Student: Which surface of the target does this nanobody cover? The target is a ProQ/FinO domain-containing protein from an unclassified Methylosinus.

Target sequence: MPDAVSFPPGAVADRRERRLAVHARHVRRILCERFPLAFRGRGANKPPLKIGIGHDVQLAMPELPPIALVAALRDYASGPTYCRNLTAGAQRIGLDGEPAGQVSAAEADQAAFRMAVFRKNAAACASPAQEKGEEI

Starting nanobody: QVQLQESGGGLVQAGGSLRLSCAASGNTSSIKIMGWYRQAPGKEREFVAGINDDLTHYADSVKGRFTISRDNAKNTVYLQMNSLKPEDTAVYYCAAGLSYYYFDYWGQGTQVTVSS

Predicted starting complex, target first:
């Protein structure tokens, strides 16, 4: 199942979502430091990750709050440096950097839709600023 | 919060057509993307089509046969399915996303059965 939860920007939700976004970036730094074979830094090319890698992280770092981990993984996987690599048959990697499955044709079709929307919004200059600039 | 309700599913002969509808209610002004997924028995749920404003995108297996469209005044998205094949048999789910990257809300699904 695709990750079904996202936290959009909004007036009342802004404070909660800004706090979660700050936590998401902090958790991403932790993931890159603890699992450098899987998680790449901001702006770097990001190989597809194992389906269920969040569970593996929770087992290795049970102190991470699950909601913050989910937000970090969504933030990591939301931009073009990750999505452009979701092509059919592309190898996924686990926490140890080893092969852990492949990108299916259906997943690649979804990623292509996401890339098309991203490119349209970047070209239009009328972007939601954080989503537009996050991975470019 | 957004609620999605699919309709228009049913039984149809191969080569036939169906039009699915998905009505969105609740906080619909925040929706950025909408789309359709399907899940056949014993298979993973798969992307079928997505729409953002006038931008549309289709899975390769349905290109040329299916058309997604949106009526923003009604907060409704449609999937026109033509030249239906038995392999199109599945539960079809409407999905909506509040960001450009994720589908956050899902309908309950509507069954489409294509008999040969």
């Amino acid at each position: 199942m695709p990750d079904a939860v996202s936290f959009p920007p909004g007036a009342v939700a802004d404070r909660r979502e800004r706090r979660l976004a700050v936590h998401a970036r902090h958790v991403r730094r932790i993931l890159c430091e603890r699992f450098p074979l899987a998680f790449r830094g901001r702006g770097a090319n990001k190989p597809p990750l194992k389906i269920g890698i969040g569970h593996d992280v929770q087992l290795a770092m049970p102190e991470l709050p699950p909601i913050a981990l989910v937000a970090a993984l969504r933030d990591y996987a939301s931009g073009p440096t990750y999505c452009r690599n979701l092509t059919a048959g592309a190898q996924r990697i686990g926490l140890d950097g080893e092969p852990a499955g492949q990108v299916s044709a259906a997943e690649a079709d979804q990623a292509a839709f996401r890339m098309a929307v991203f490119r349209k919004n970047a070209a239009a200059c009328a972007s939601p600023a954080q989503e537009k600039g996050e991975e470019i | 919060q957004v609620q999605l309700q699919e309709s228009g599913g049913g039984l149809v002969q191969a080569g036939g057509s169906l039009r699915l509808s998905c009505a969105a209610s609740g906080n619909t002004s925040s929706i950025k993307i909408m789309g359709w997924y399907r899940q056949a028995p014993g298979k993973e749920r798969e992307f079928v089509a997505g729409i953002n404003d006038d931008l549309t995108h289709y899975a390769d297996s349905v290109k040329g046969r299916f058309t997604i469209s949106r009526d923003n005044a009604k907060n409704t998205v449609y999937l026109q399915m033509n030249s239906l094949k038995p392999e199109d048999t599945a539960v079809y789910y409407c999905a909506a996303g509040l960001s450009y990257y994720y589908f956050d809300y899902w309908g309950q699904g509507t069954q489409v059965t294509v008999s040969s």

Tutor: It mainly covers a helix that runs from acidic E107 and D109, through hydrophobic F113, A116 and V117, to polar K120 and N121, along with a nearby patch around target S78. Numbering is sequential along each chain and follows no antibody scheme. All structures and binding effects here are computed predictions, not laboratory measurements.

Student: The starting nanobody is our parent sequence, then. What do Y102L and F103M in its CDR3 do?

Tutor: Predicted binding is about the same, so neither mutation is kept. L102 still rests against target R74 but loses the tyrosine's hydrogen bond to that residue's backbone and its contact with S78. M103 only grazes target F113, where the phenylalanine packed. The pose shifts and binder Y37 gains packing against target Q110, which may offset the losses.

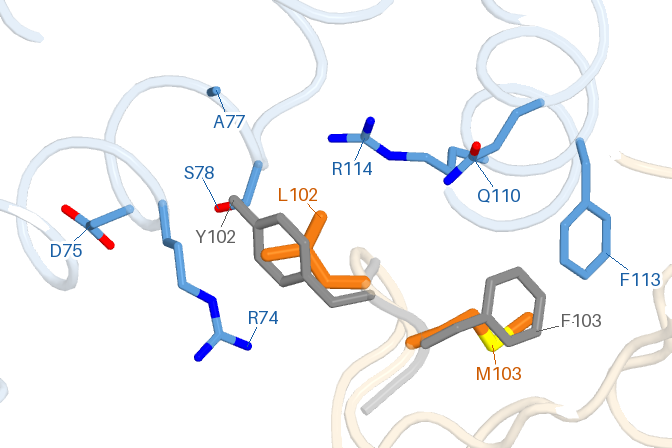
Y102L and F103M near target R74, S78 and F113, with old side chains gray, new ones orange and target residues blue. Dashes in these pictures mark polar contacts in a single prediction; a bond that most other predictions lack is treated as absent in the text.

Student: What about I51T in CDR2?

Tutor: This variant is expected to be a far weaker binder. I51 only brushes target F113, and the variant cannot be placed reliably on the target. So slight a contact doesn't explain the loss.

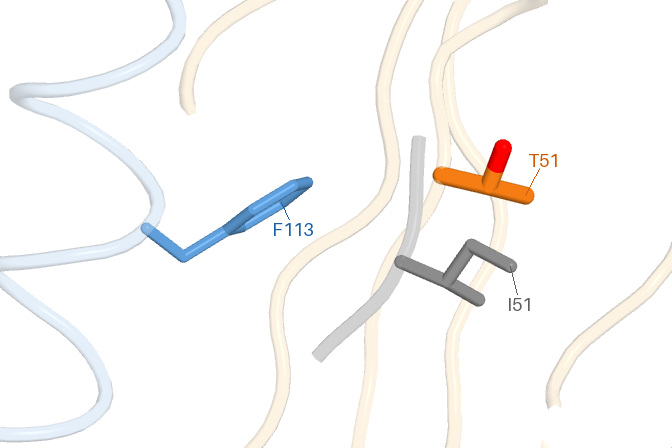
I51T beside target F113.

Student: The next trial pairs D53L in CDR2 with Y100N in CDR3. How does it fare?

Tutor: It is predicted to bind far more weakly, with no dependable pose. Leucine cannot make D53's salt bridge to target K120, and asparagine offers less surface than the ring that lay against target V117 and N121. Either loss could matter.

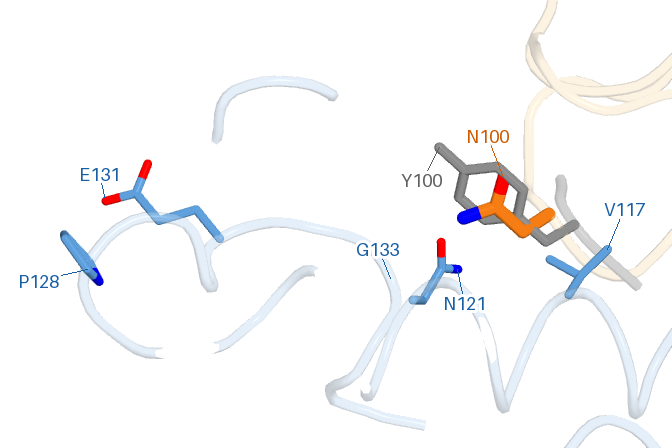
Y100N with target V117 and N121.

Student: And N52Y in CDR2 with Y102G in CDR3?

Tutor: The pair is predicted to bind more tightly, and both mutations enter the parent sequence. N52 touched target V117 and hydrogen-bonded to K120; the larger Y52 lies across V117, K120 and N121 and hydrogen-bonds to N121. G102 gives up the contacts with target R74 and S78. Elsewhere, binder D54 gains a salt bridge to K120 and binder Y37 settles against Q110. Wider coverage of the helix may help, but this trial cannot separate the two mutations.

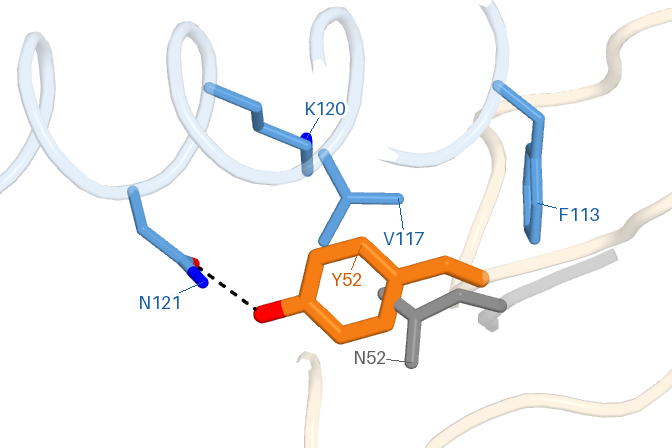
N52Y among target V117, K120 and N121.

Student: What happens with I51F and D54R, both in CDR2?

Tutor: A weaker binder is expected. F51 skims target F113 just as isoleucine did, while R54 loses the salt bridge to target K120 and finds no stable partner. Replacing a negative charge with a positive one near a lysine is a plausible cause, though F51 may contribute.

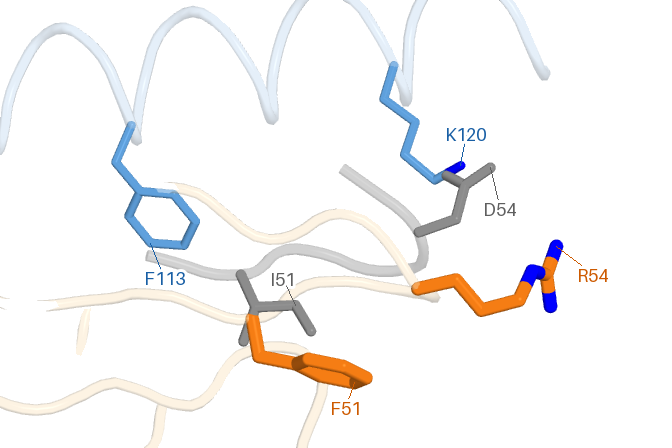
D54R and I51F with target K120 and F113.

Student: How about L55V in CDR2 with Y100R?

Tutor: That design is predicted to bind far more weakly, and its pose shifts. The shorter V55 keeps target A116 and K120 but no longer reaches F113. R100 makes only glancing contact with target V117 and E135, whereas tyrosine sat against V117 and N121. Both mutations appear to thin the packing on the helix.

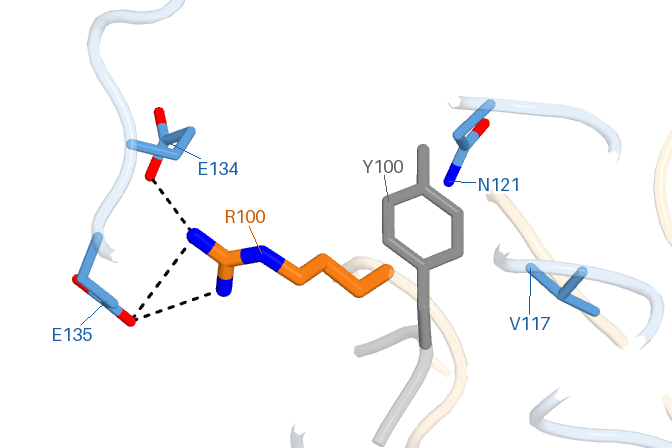
Y100R near target V117, N121 and E135.

Student: What comes of G50Y and H57V in CDR2?

Tutor: The result is expected to be a much weaker binder, and no credible complex emerges. G50 lay at the edge of target F113, so a tyrosine there may lack room. Valine also removes the histidine ring that rested on target A112 and F113.

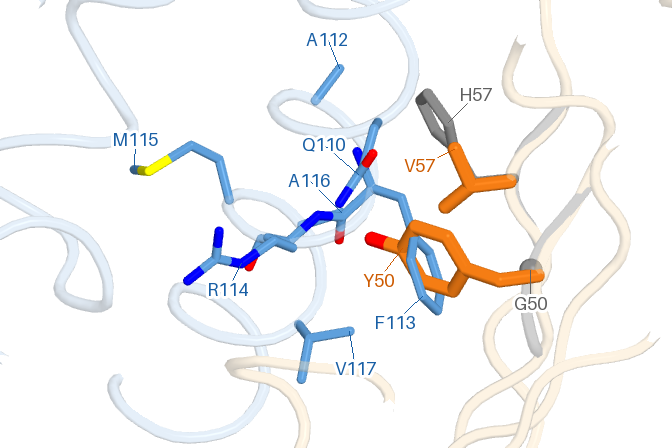
G50Y and H57V laid onto the earlier design's pose, near target A112, F113 and A116.

Student: And L55F together with Y101G in CDR3?

Tutor: Predicted binding is far weaker, with no reliable placement. Glycine removes the ring that covered target S78, G79 and F118, and its flexibility might disturb the backbone hydrogen bond to target R114. Phenylalanine may also fit poorly where L55 met target F113, A116 and K120.

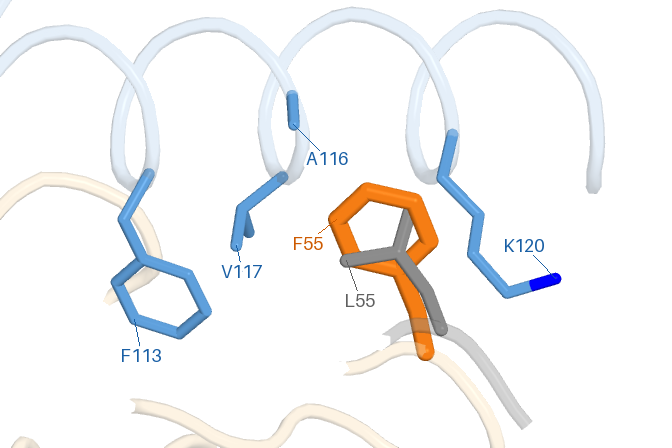
L55F with target F113, A116, V117 and K120.

Student: What about A59S in CDR2 with Y101F?

Tutor: This too is predicted to bind far more weakly. S59 still meets target D109. F101 keeps target S78, F118 and the backbone bond to R114, but trades G79 for K132. The pose shifts, and binder Y37 loses its packing on target Q110. Adding one hydroxyl and removing another may alter how the nanobody sits, though these modest contact changes don't fully explain so large a drop.

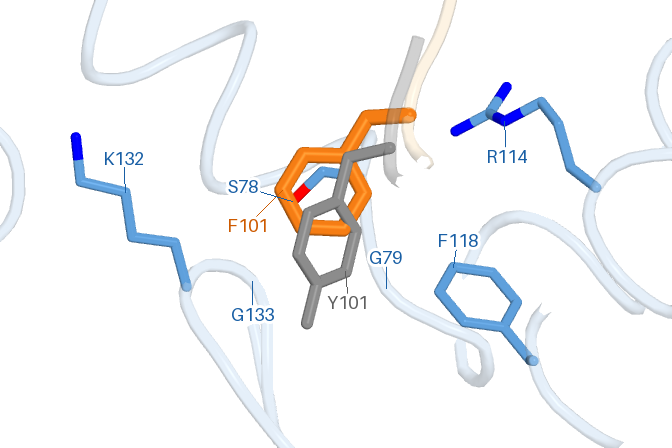
Y101F among target S78, G79, R114, F118 and K132.

Student: What does Y52Q do alone?

Tutor: It is expected to give a weaker binder, so Y52 stays. Glutamine still touches target V117 and K120 and hydrogen-bonds to N121, even adding a backbone bond to K120, while binder L55 gains V117. However, packing against N121 disappears, as does binder D54's salt bridge. The ring seems to provide shape and support that hydrogen bonding alone doesn't replace.

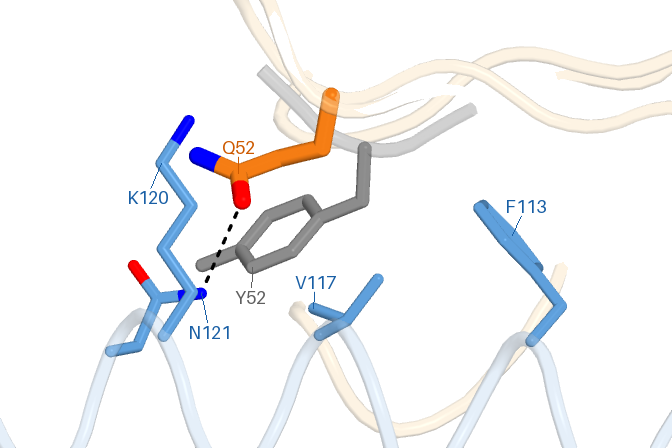
Y52Q beside target V117, K120 and N121.

Student: And I51T on the current parent sequence?

Tutor: Here it is predicted to bind more tightly, and T51 is carried forward. Both side chains only brush target F113, so the contacts offer no explanation. The same mutation was strongly unfavorable before N52Y and Y102G, which suggests that its effect depends on the surrounding loops.

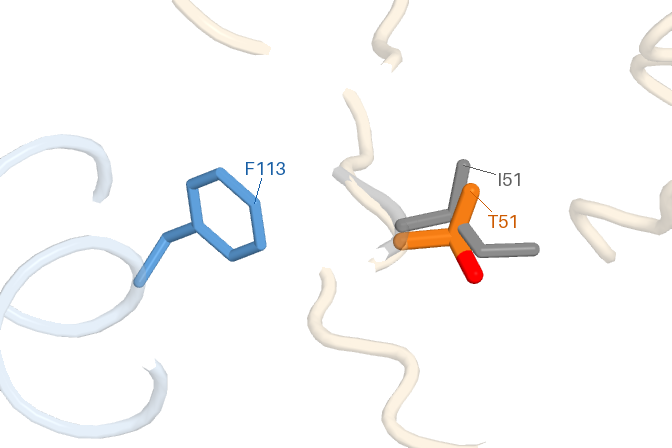
I51T next to target F113.

Student: How does H57Y fare?

Tutor: Expected binding is essentially unchanged, and the parent sequence keeps histidine. Either ring lies against target A112 and F113. The pose shifts and binder L55 exchanges target F113 for V117, apparently an even trade.

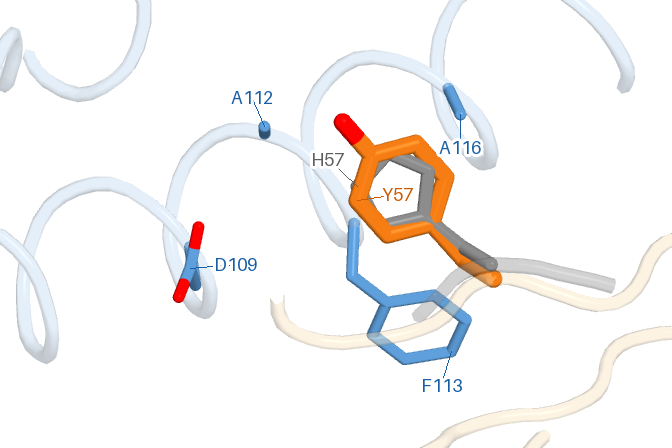
H57Y with target A112, F113 and A116.

Student: What about S99N and Y100F in CDR3?

Tutor: The variant is predicted to bind about as tightly, and neither mutation is kept. Position 99 has no lasting target contact either way. F100 loses the tyrosine's hydrogen bond to target N121 but stays against V117 and N121 and adds F118. Binder D53 gains a salt bridge to target K120, and L55 again moves from F113 to V117. The hydroxyl at position 100 looks dispensable here.

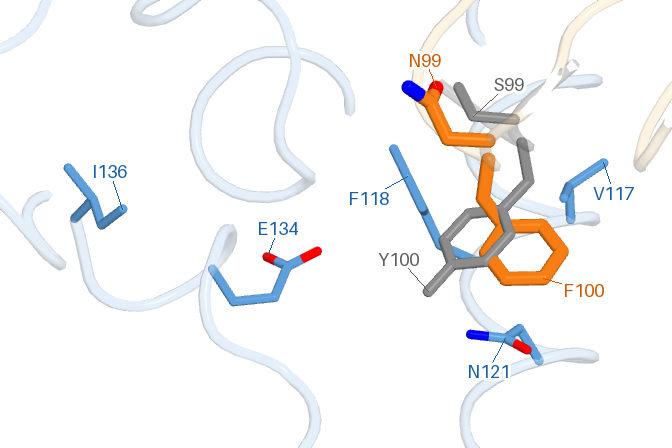
Y100F and S99N near target V117, F118 and N121.

Student: What does L55F do by itself?

Tutor: A far weaker binder is expected, with no trustworthy pose. Leucine fitted among target F113, A116 and K120, where a rigid aromatic ring is probably too bulky. Because this mutation is enough to cause a large predicted loss here, its earlier pairing says little about Y101G.

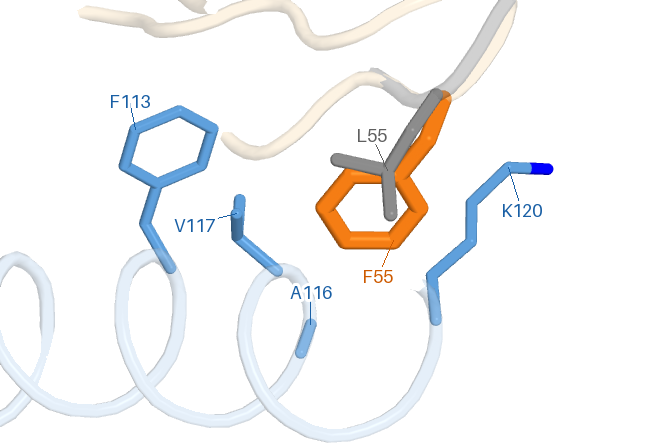
L55F beside target F113, A116 and K120.

Student: And D54S with Y100P?

Tutor: Together they are predicted to make the nanobody bind far more weakly. S54 loses the salt bridge and hardly reaches target K120. P100 loses the hydrogen bond to target N121, only skims it and V117, and may distort CDR3. In the shifted pose, binder Y101 gains a hydrogen bond to N121 but leaves S78, and binder L55 swaps F113 for V117.

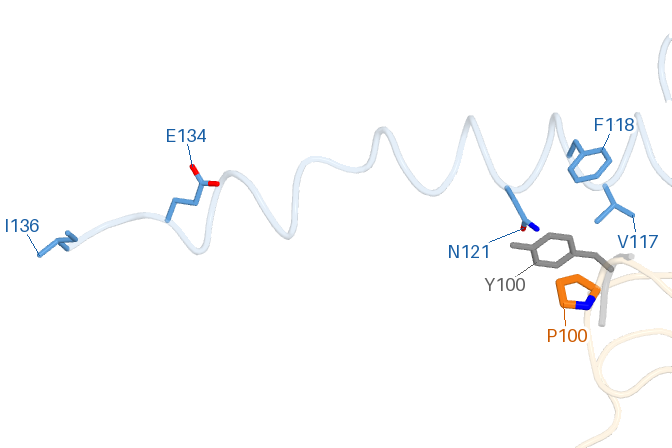
Y100P with target V117, F118 and N121.

Student: What happens with I33N in CDR1?

Tutor: It is expected to be a weaker binder. Isoleucine nestles against target F113 and V117, while asparagine scarcely contacts either. A polar amide is probably a poor match for this hydrophobic part of the helix.

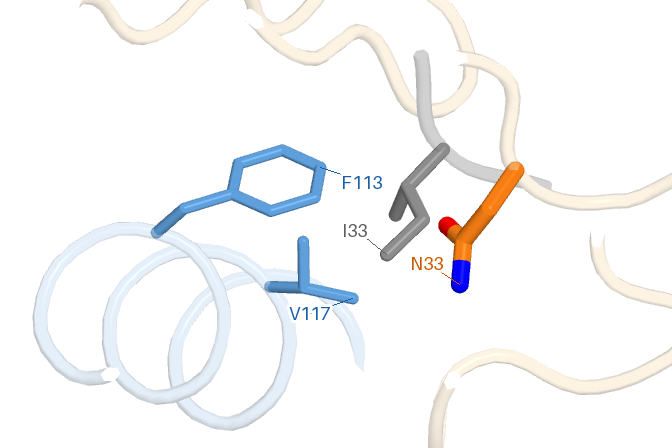
I33N facing target F113 and V117.

Student: How about G50T with Y100W?

Tutor: Much weaker binding is predicted, and the nanobody's placement is uncertain. Threonine adds bulk where glycine bordered target F113. Tryptophan replaces a tyrosine that met target V117 and hydrogen-bonded to N121. Either could crowd the interface, and neither is tried alone.

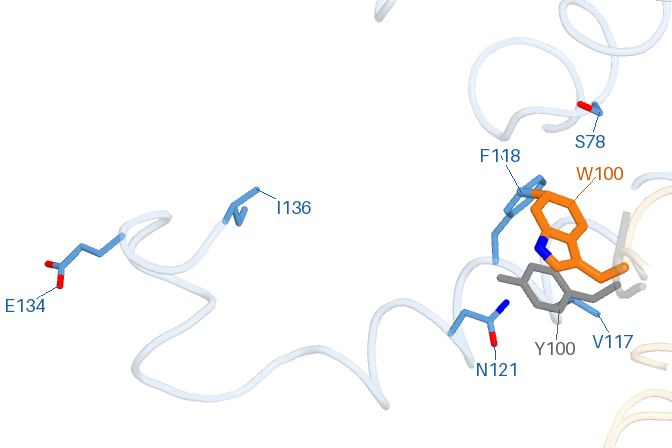
Y100W near target V117, F118 and N121.

Student: And H57Y combined with Y100L?

Tutor: This design is predicted to bind more tightly and becomes the parent sequence. Y57 keeps target A112 and F113 and also reaches A116. L100 stays against target V117 and N121 without the tyrosine's hydrogen bond, and binder L55 moves from F113 to V117. Since H57Y alone made little difference, the gain presumably comes from Y100L or from the two acting together.

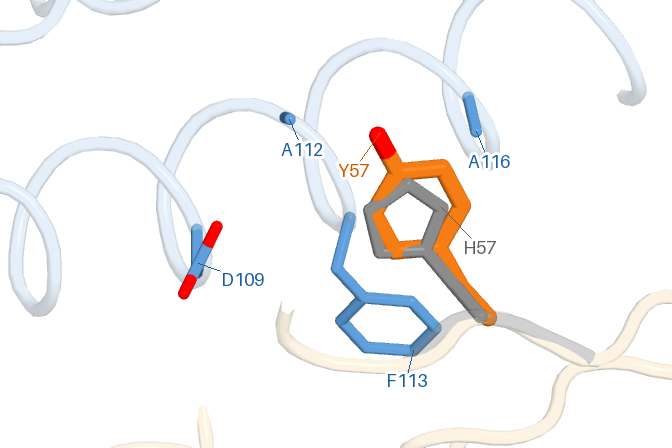
H57Y among target D109, A112, F113 and A116.

Student: Which design is best overall?

Tutor: The one carrying I51T, N52Y, H57Y, Y100L and Y102G. It is expected to be a far stronger binder than the starting nanobody, though its interface is predicted with only moderate confidence.

Final sequence: QVQLQESGGGLVQAGGSLRLSCAASGNTSSIKIMGWYRQAPGKEREFVAGTYDDLTYYADSVKGRFTISRDNAKNTVYLQMNSLKPEDTAVYYCAAGLSLYGFDYWGQGTQVTVSS

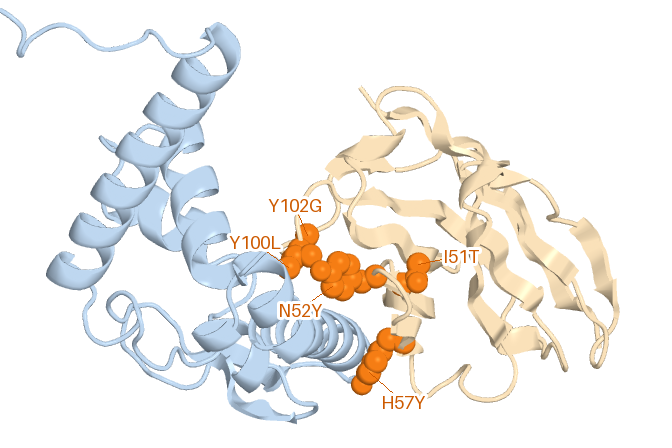
The whole final complex, with the target pale blue, the binder pale orange and side chains that differ from the start as orange spheres.

Student: So what does this target want from a binder?

Tutor: The predictions favor well-fitted nonpolar surface along the helix. Binder F47, Y57 and F103 surround target F113, while Y52, L55 and L100 cover target V117. Polar partners flank this core: binder D53 and D54 pair with target K120, Y52 hydrogen-bonds to target N121, and Y37 to target Q110. Binder Y101 covers the neighboring patch of S78, G79 and F118.

Single mutations favor hydrophobic isoleucine over asparagine at binder position 33, tyrosine over glutamine at 52, and leucine over phenylalanine at 55. Threonine at 51 is favored only in the later background. Position 100 accommodates leucine, phenylalanine or tyrosine, and 102 can do without a side chain. With less certainty, because the mutations came in pairs, the predictions argue against adding bulk at 50, removing the acids at 53 and 54, shortening L55, replacing Y101, or putting asparagine, arginine, proline or tryptophan at 100.